# Reading the interface of a minibinder against a DksA C4-type protein

The target was the DksA C4-type domain-containing protein from Amycolatopsis.

Target sequence: MGNVIHAEPTDLLAVIRLRRGVVGECRRVSHLVPLPAEGPIPMQLTALCGEIILPSDAEVLNRIGGMPCEACLARQARREYRALR

Starting minibinder: GPDDDEFIVIVLIAVLDKNNKIIEGWGVILMPDMEPVVFTLPADYKKALDVINKALKKKFKGKKVKLEFDKNGEPYVIVDGKKIPAKIVIFFIN

Backbone model:
Amino acid sequence: MGNVIHAEPTDLLAVIRLRRGVVGECRRVSHLVPLPAEGPIPMQLTALCGEIILPSDAEVLNRIGGMPCEACLARQARREYRALR
Amino acid sequence: GPDDDEFIVIVLIAVLDKNNKIIEGWGVILMPDMEPVVFTLPADYKKALDVINKALKKKFKGKKVKLEFDKNGEPYVIVDGKKIPAKIVIFFIN
């Protein structure tokens, strides 16, 4: 019963990219990551595309930098499509 | 069925400056059973429409495609004369 994975009032959608040096620059795409609006940062971050990101490797962006993760954007679009039906 | 009418969803993710002006963004166009099209969104509204139309033409290659708005401001896409309803959802970062 209690899995409220996409309750918009309680979740933030953060833009997160891996820090320099963790992967090559062509792989440093910006992911969309749902985070709880309050409370501790989870031990693992899961992007909309399914990518698991360790917080120690993560850079939270206040702007869009570089190329977007296409899978994350596609997943967000599918969520909006479902909600607007 | 009659409740399964297809539409095109356009999701925009826009970054705002401290004055709430759009400075950059991304977009994605999704249609059922087709691969999504991802694009970079410029700040200028008129240029953003041009980019969206370019992405739509890329998806419907070989067809006459244009995003338009009806008298109530509701978006739709014309594909070779056929109107397909559209929905635009905008997320603002910061």
């Amino acid at each position: 019963m209690g899995n409220v994975i996409h309750a918009e009032p309680t979740d933030l959608l953060a833009v997160i990219r891996l820090r320099r040096g963790v992967v090559g620059e062509c792989r440093r795409v910006s992911h969309l990551v749902p985070l709880p609006a309050e409370g501790p940062i989870p031990m693992q971050l899961t992007a909309l595309c399914g990518e698991i990101i360790l917080p120690s490797d993560a850079e939270v962006l206040n702007r869009i930098g570089g190329m977007p993760c296409e899978a994350c954007l596609a997943r967000q679009a599918r969520r909006e499509y479902r909600a607007l039906r | 069925g009659p409740d399964d009418d297809e539409f095109i969803v356009i999701v925009l993710i826009a970054v705002l400056d401290k004055n709430n002006k759009i400075i950059e963004g991304w977009g994605v166009i999704l249609m059922p059973d087709m691969e999504p099209v991802v694009f970079t969104l410029p700040a200028d509204y008129k240029k953003a429409l041009d980019v969206i139309n370019k992405a739509l033409k890329k998806k419907f290659k070989g067809k006459k495609v244009k995003l338009e708005f009806d008298k109530n401001g509701e978006p739709y896409v014309i594909v070779d004369g056929k109107k397909i309803p559209a929905k635009i959802v905008i997320f603002f970062i910061n």

All complexes described here were modeled, and the binding outcomes were predicted from those models rather than measured.

## The binder's sheet and the target's C-terminal helix

The first variant, V28M, changed a valine on the binder's second strand that lay against target Leu73 and Ala77. It scored below the starting design. No reliable binding arrangement emerged, perhaps because methionine was too long for the space between sheet and helix.

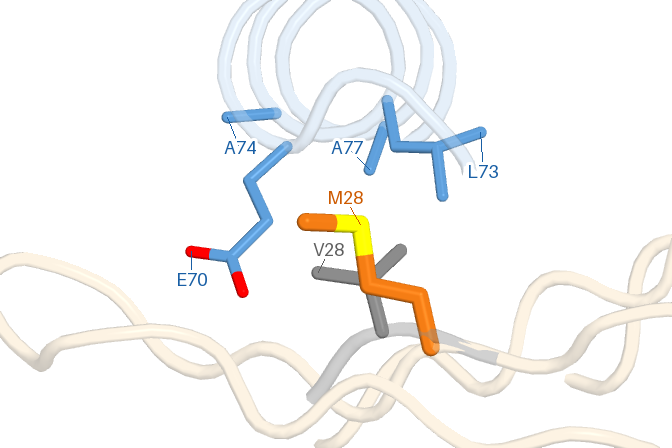
V28M, with the old side chain gray, the new one orange, and target Glu70, Leu73, Ala74 and Ala77 blue. Each close-up shows one of several predicted models, with close polar atoms joined by dashes; the description keeps to bonds found in a majority of the models.

G25I and W26I came together. Binder Gly25 only grazed target Ile64, whereas Trp26 covered target Val15, Ser30, Ile64, Pro68 and Leu73. The calculation disfavored the pair and could not place the binder confidently. Losing the broad ring was a plausible cause, though either mutation could have been responsible.

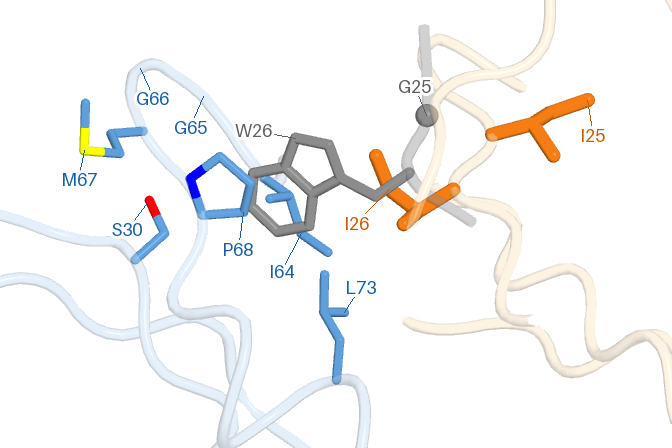
W26I and G25I near target Ser30, Ile64, Pro68 and Leu73.

L30F replaced a second-strand leucine that touched target Ala77 and Arg78. It was predicted to be advantageous and became the current lead. Phenylalanine kept both contacts and also reached target Tyr81, suggesting that a ring covered this stretch of helix more fully.

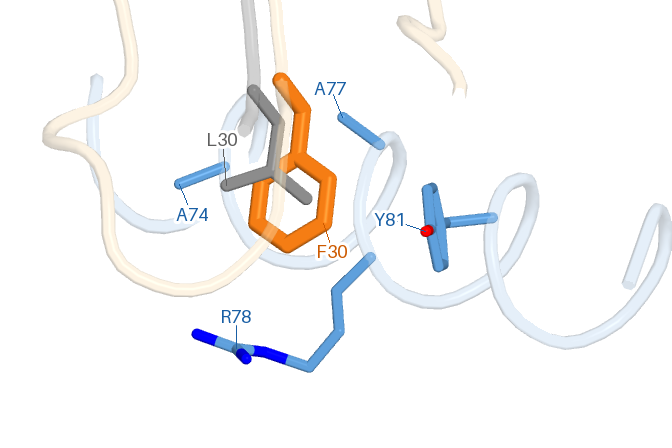
L30F beside target Ala77, Arg78 and Tyr81.

F30I exchanged that ring, with its contacts to target Ala77, Arg78 and Tyr81, for isoleucine. The variant scored far below the current lead, and its placement was uncertain. Isoleucine branches next to the backbone and probably lacked the reach and flat face of phenylalanine.

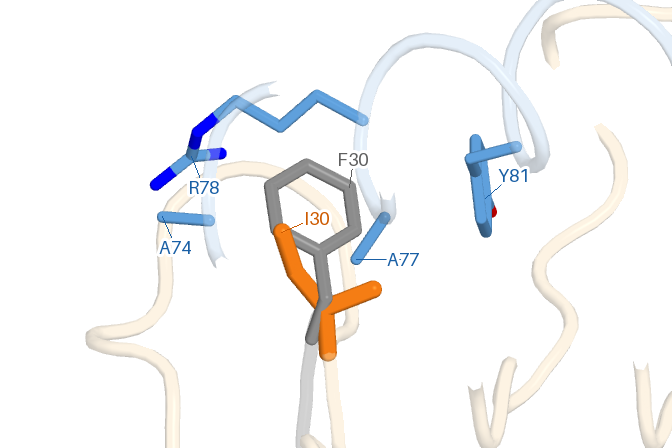
F30I beside target Ala77, Arg78 and Tyr81.

V9E and V38L altered two binder valines: Val9 on the first strand touched target Tyr81, and Val38 on the third touched target Glu70 and Leu73. The pair was predicted to be severely damaging, leaving no dependable complex. Partly burying a charge near target Glu80 may have been costly, as may crowding by leucine.

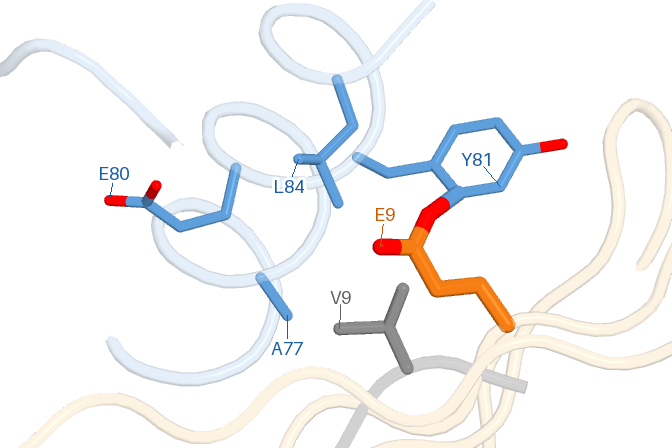
V9E near target Glu80, Tyr81 and Leu84.

K87T shortened a lysine on the binder's sixth strand that rested on target Leu84. The calculation disfavored it. Threonine still touched that leucine, so the contacts did not explain the result.

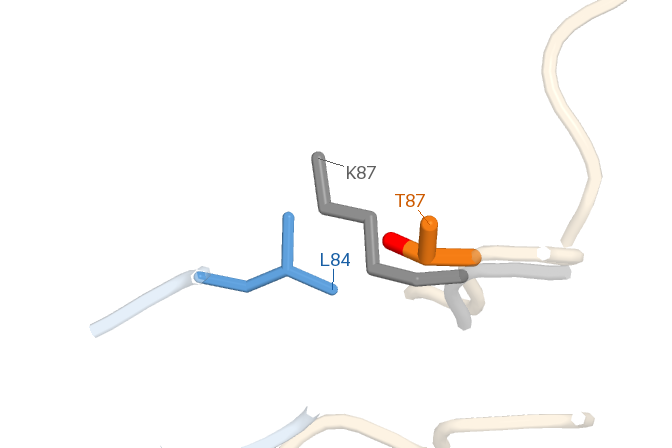
K87T beside target Leu84.

## The target loop around Ile64 and the flanks of the sheet

V15N and F30Y acted at separate sites. Binder Val15, on the first strand, lay against target Arg63 and Ile64, while Phe30 met target Ala77, Arg78 and Tyr81. The calculation strongly favored this variant, and both mutations were carried forward. Binder Asn15 hydrogen-bonded to the backbone of target Asn62 and Ile64, and Tyr30 kept the ring's contacts. Binder Ile13 and Ile93 also regained contact with target Leu73 and Ile64, respectively. An amide suits a loop with exposed backbone groups, a likely contribution, although neither mutation was tested alone.

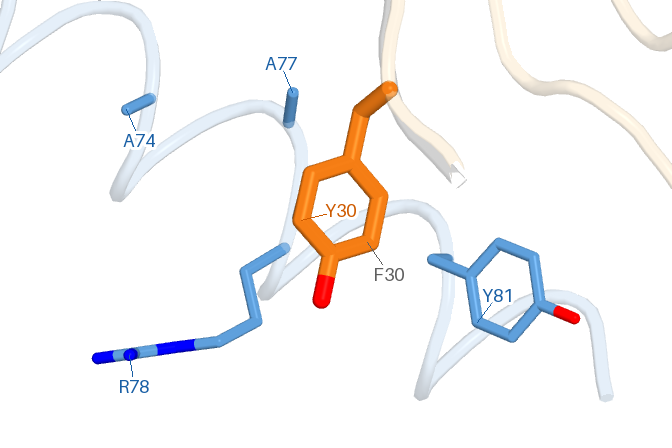
F30Y beside target Ala77, Arg78 and Tyr81.

G25V and K87H changed the glycine that brushed target Ile64 and the lysine that now touched target Asn3 and Leu84. Together they were predicted to be harmful. Binder Val25 made no lasting target contact, His87 kept only target Leu84, and Asn15 lost its hydrogen bond to target Ile64. Added bulk at position 25 may have shifted the sheet against the loop.

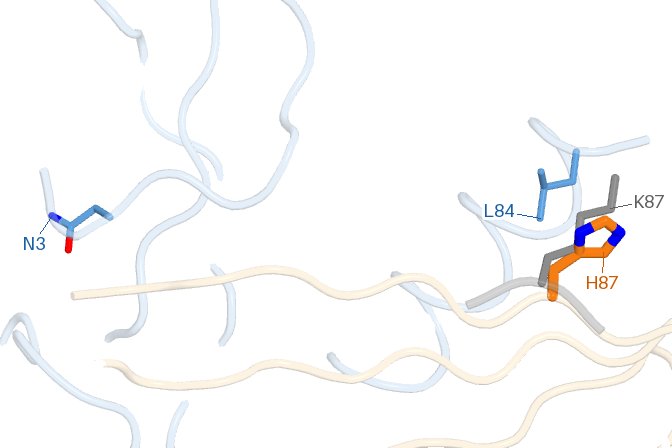
K87H with target Asn3 and Leu84.

E24D shortened a second-strand glutamate that formed a salt bridge with target Arg63 and touched Ile64; F91I replaced a sixth-strand ring lying on target Gln76 and Glu80. The pair was predicted to be tolerated but was not kept. Aspartate preserved the salt bridge while losing Ile64, and isoleucine retained both helix contacts, which probably explained the unchanged standing.

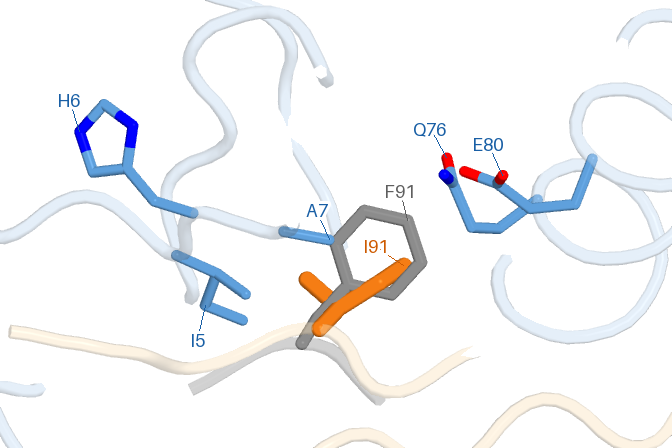
F91I near target Gln76 and Glu80.

K87H then appeared alone, replacing the lysine beside target Asn3 and Leu84. It scored about level with the current lead, which stayed in place. Histidine again touched only the leucine, pointing to G25V as the likely liability in the earlier pair.

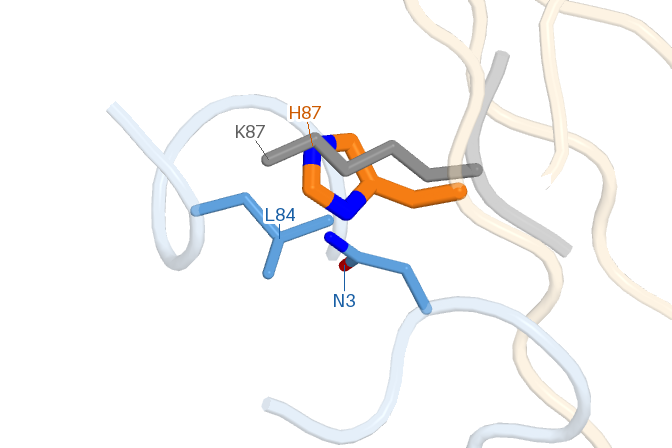
K87H beside target Asn3 and Leu84.

F7Y and N15W changed a loop phenylalanine touching target Tyr81, Leu84 and Arg85, and the asparagine bonded to target Asn62 and Ile64. This variant scored below the current lead. Binder Tyr7 lost target Arg85, while Trp15 reached target Val15 but kept only the Asn62 hydrogen bond. Binder Phe91 gained target Leu13, but Ile13 lost target Leu32 and Leu73, and Val28 lost target Ala77. The bulky tryptophan may have pried the central surfaces apart.

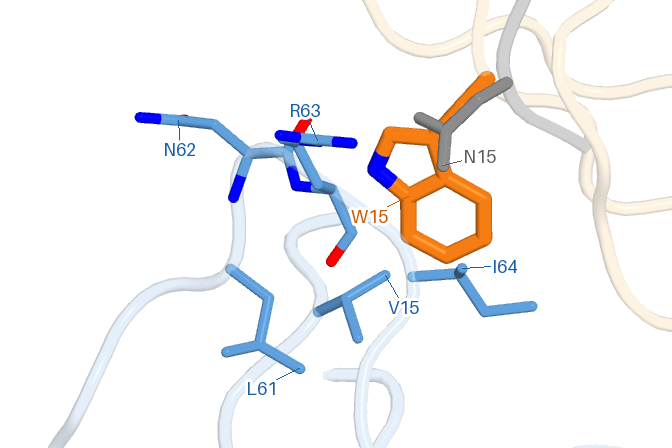
N15W near target Val15, Asn62, Arg63 and Ile64.

## The sixth strand and the central hydrophobic patch

F91I returned with F92N. Binder Phe91 lay on target Gln76 and Glu80, while Phe92 had no consistent target partner. The combination was predicted to be helpful and became the current lead. Binder Ile91 kept both contacts, and Asn92 stayed unengaged. Elsewhere, binder Phe69 met target Gly2, and binder Asn72 and Gly73 formed backbone hydrogen bonds with target Asn3. Removing the rings may have made room for the target's N-terminal segment, though neither mutation was isolated.

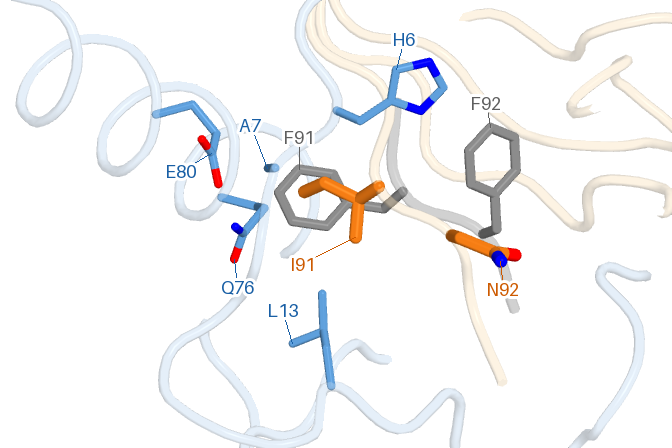
F91I and F92N near target His6, Ala7, Gln76 and Glu80.

V9L enlarged the first-strand valine against target Tyr81. It was predicted to be harmless and was not adopted. Leucine added target Glu80 while binder Ile13 lost target Leu73, possibly an even trade.

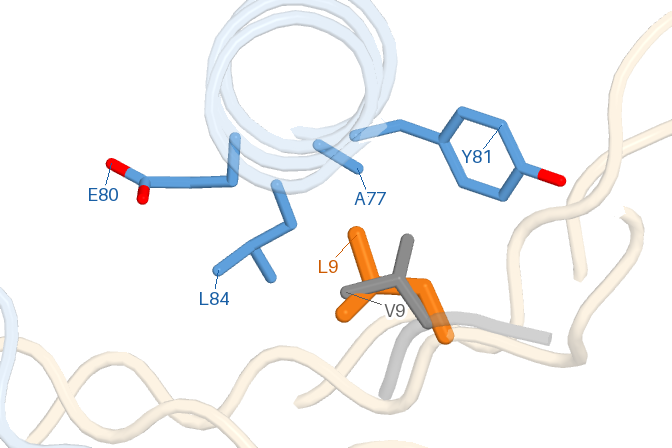
V9L beside target Glu80 and Tyr81.

W26M and V89W replaced the tryptophan spanning target Val15, Ser30, Ile64, Pro68 and Leu73, and a sixth-strand valine touching target Glu80. The calculation strongly disfavored them. Methionine lost Ser30 and Ile64. Binder Trp89 added target His6 and Leu84, but the recently gained contacts with target Gly2 and Asn3 vanished. Thinner central packing and a displaced N-terminal segment could both have contributed.

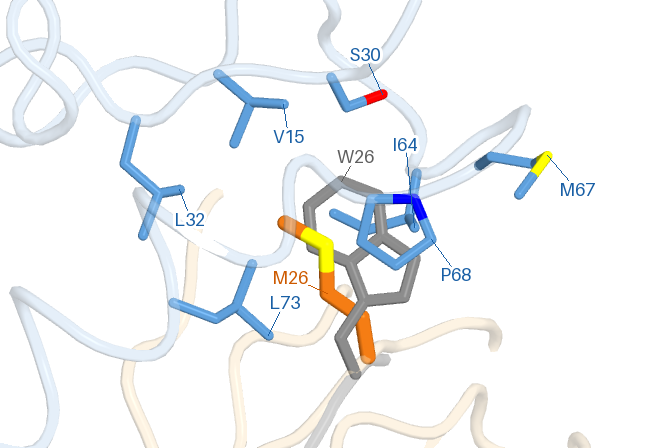
W26M among target Val15, Ser30, Ile64, Pro68 and Leu73.

A14M lengthened a first-strand alanine that only skimmed target Ile64. It was predicted to be damaging. Methionine engaged that residue no better, and binder Phe69, Asn72 and Gly73 lost their contacts with target Gly2 and Asn3, suggesting an indirect effect through the binder's own packing.

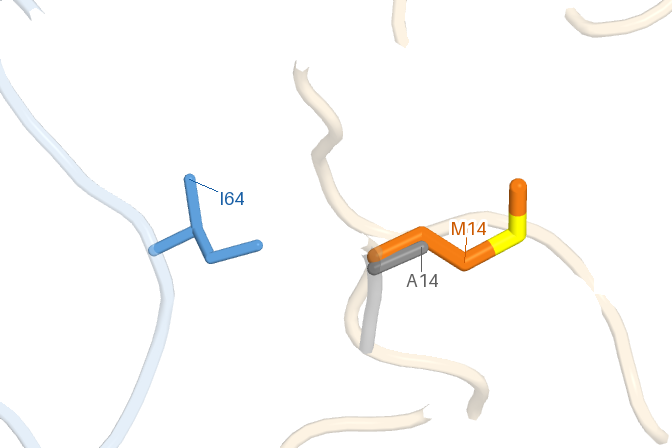
A14M near target Ile64.

A14G and V28L changed that same alanine near target Ile64 and the valine on target Leu73 and Ala77. The pair scored below the current lead. Leucine added target Ala74, but binder Pro36 lost that residue and Ile13 lost target Leu73. As with V28M, extra bulk may have held the surfaces apart, although glycine could also have loosened the strand.

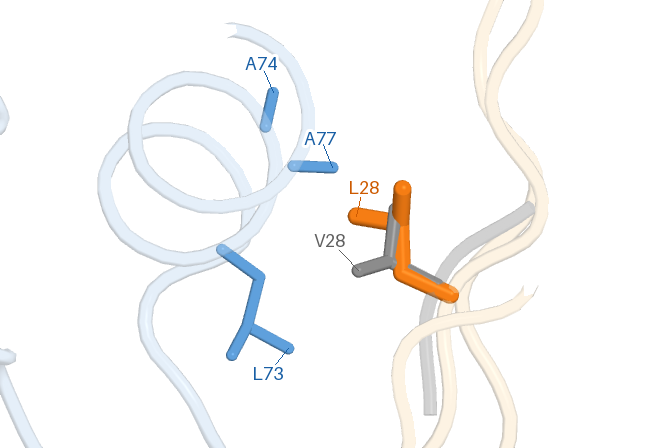
V28L beside target Leu73, Ala74 and Ala77.

## The target's two ends and the surface around Pro68

E6K reversed the charge of a binder loop residue in glancing contact with target Tyr81. The prediction hardly moved, and the current lead stood. Lysine remained equally peripheral, so charge probably mattered little there.

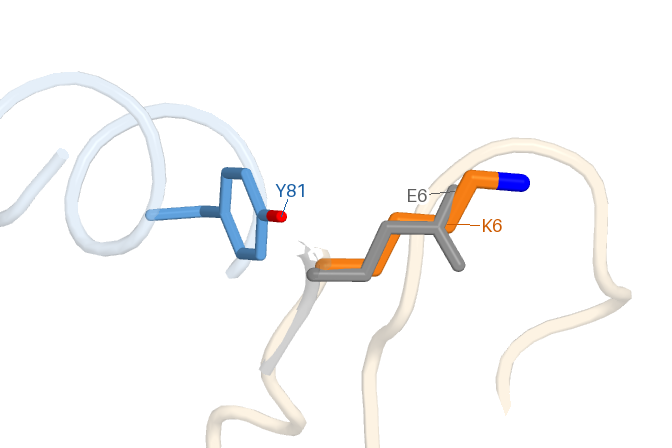
E6K near target Tyr81.

E74I and I90V changed two partners of the target's N-terminal segment. Binder Glu74, on the fifth strand, hydrogen-bonded to target Asn3; Ile90, on the sixth, touched target Val4 and paired its backbone with target Ile5 and Ala7. The variant was predicted to be tolerated but was not retained. Neither new residue held a steady target contact, and binder Asn72, Gly73 and Lys87 also let go of the segment. These contacts evidently counted for little, which cautioned against using them to explain earlier outcomes.

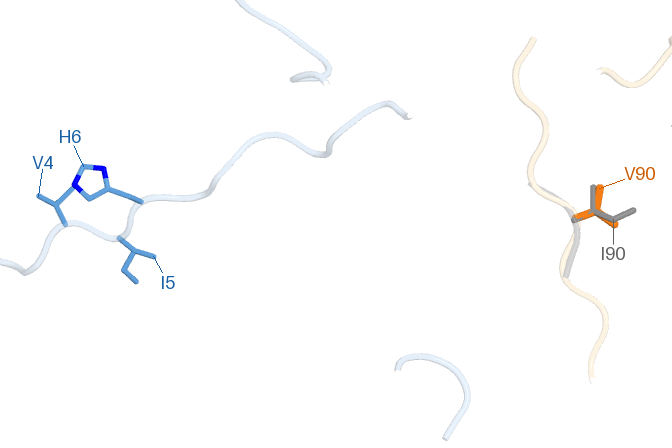
I90V near target Val4, Ile5 and His6.

W26F and K87S reduced the central tryptophan, which covered target Val15, Ser30, Ile64, Pro68 and Leu73, and the lysine on target Ile5 and Leu84. They scored about the same as the current lead and were not kept. Phenylalanine lost target Val15 but gained Gly65 and Met67, while serine scarcely reached Leu84. Elsewhere, contacts were both gained and lost. A smaller aromatic ring apparently still covered the patch adequately.

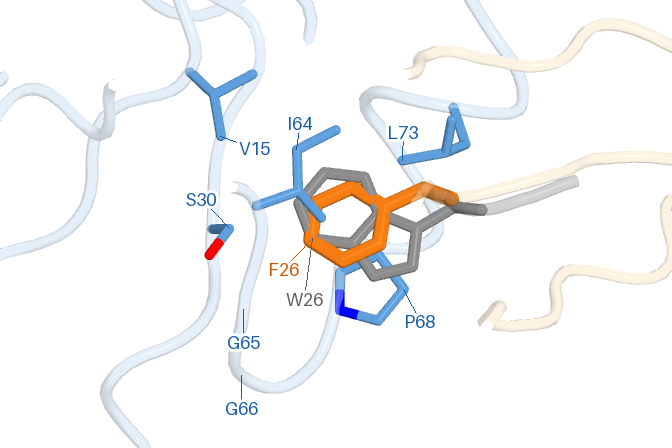
W26F among target Ser30, Ile64, Gly65, Pro68 and Leu73.

## The whole interface

The best design carried V15N, L30Y, F91I and F92N. It scored far above the start, and its interface was modeled with confidence.

Final sequence: GPDDDEFIVIVLIANLDKNNKIIEGWGVIYMPDMEPVVFTLPADYKKALDVINKALKKKFKGKKVKLEFDKNGEPYVIVDGKKIPAKIVIININ

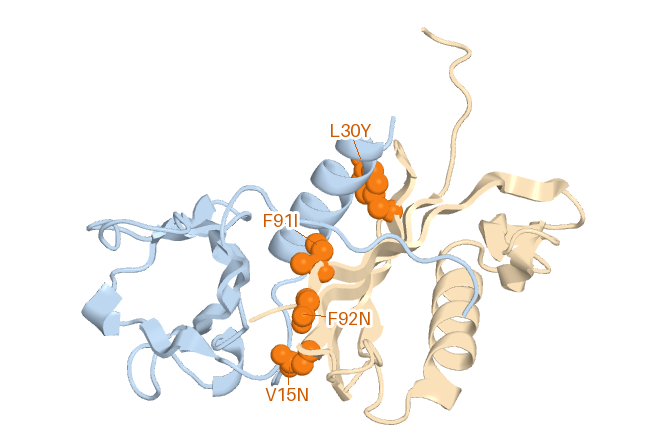
The final complex, with the target pale blue, the binder pale orange and side chains that differ from the start as orange spheres.

The predictions favored a largely hydrophobic sheet against the target's C-terminal helix, with an aromatic ring at binder position 30 reaching target Tyr81 and a compact valine at 28. Position 26 appeared to need tryptophan or phenylalanine, although it was only changed in pairs. Toward the target loop, the favored design offered Asn15 to the backbone and an acidic residue at 24 to target Arg63. Valine or leucine suited binder position 9, and Ile91 with Asn92 was favored over two phenylalanines.

The calculation disfavored threonine at binder position 87, isoleucine at 30, and variants with added bulk at 14, 25 or 28. On paired evidence only, it also argued against glutamate at 9, nonaromatic residues at 26, and tryptophan at 15 or 89. Extra contacts from a larger side chain brought no predicted benefit when existing contacts were lost elsewhere.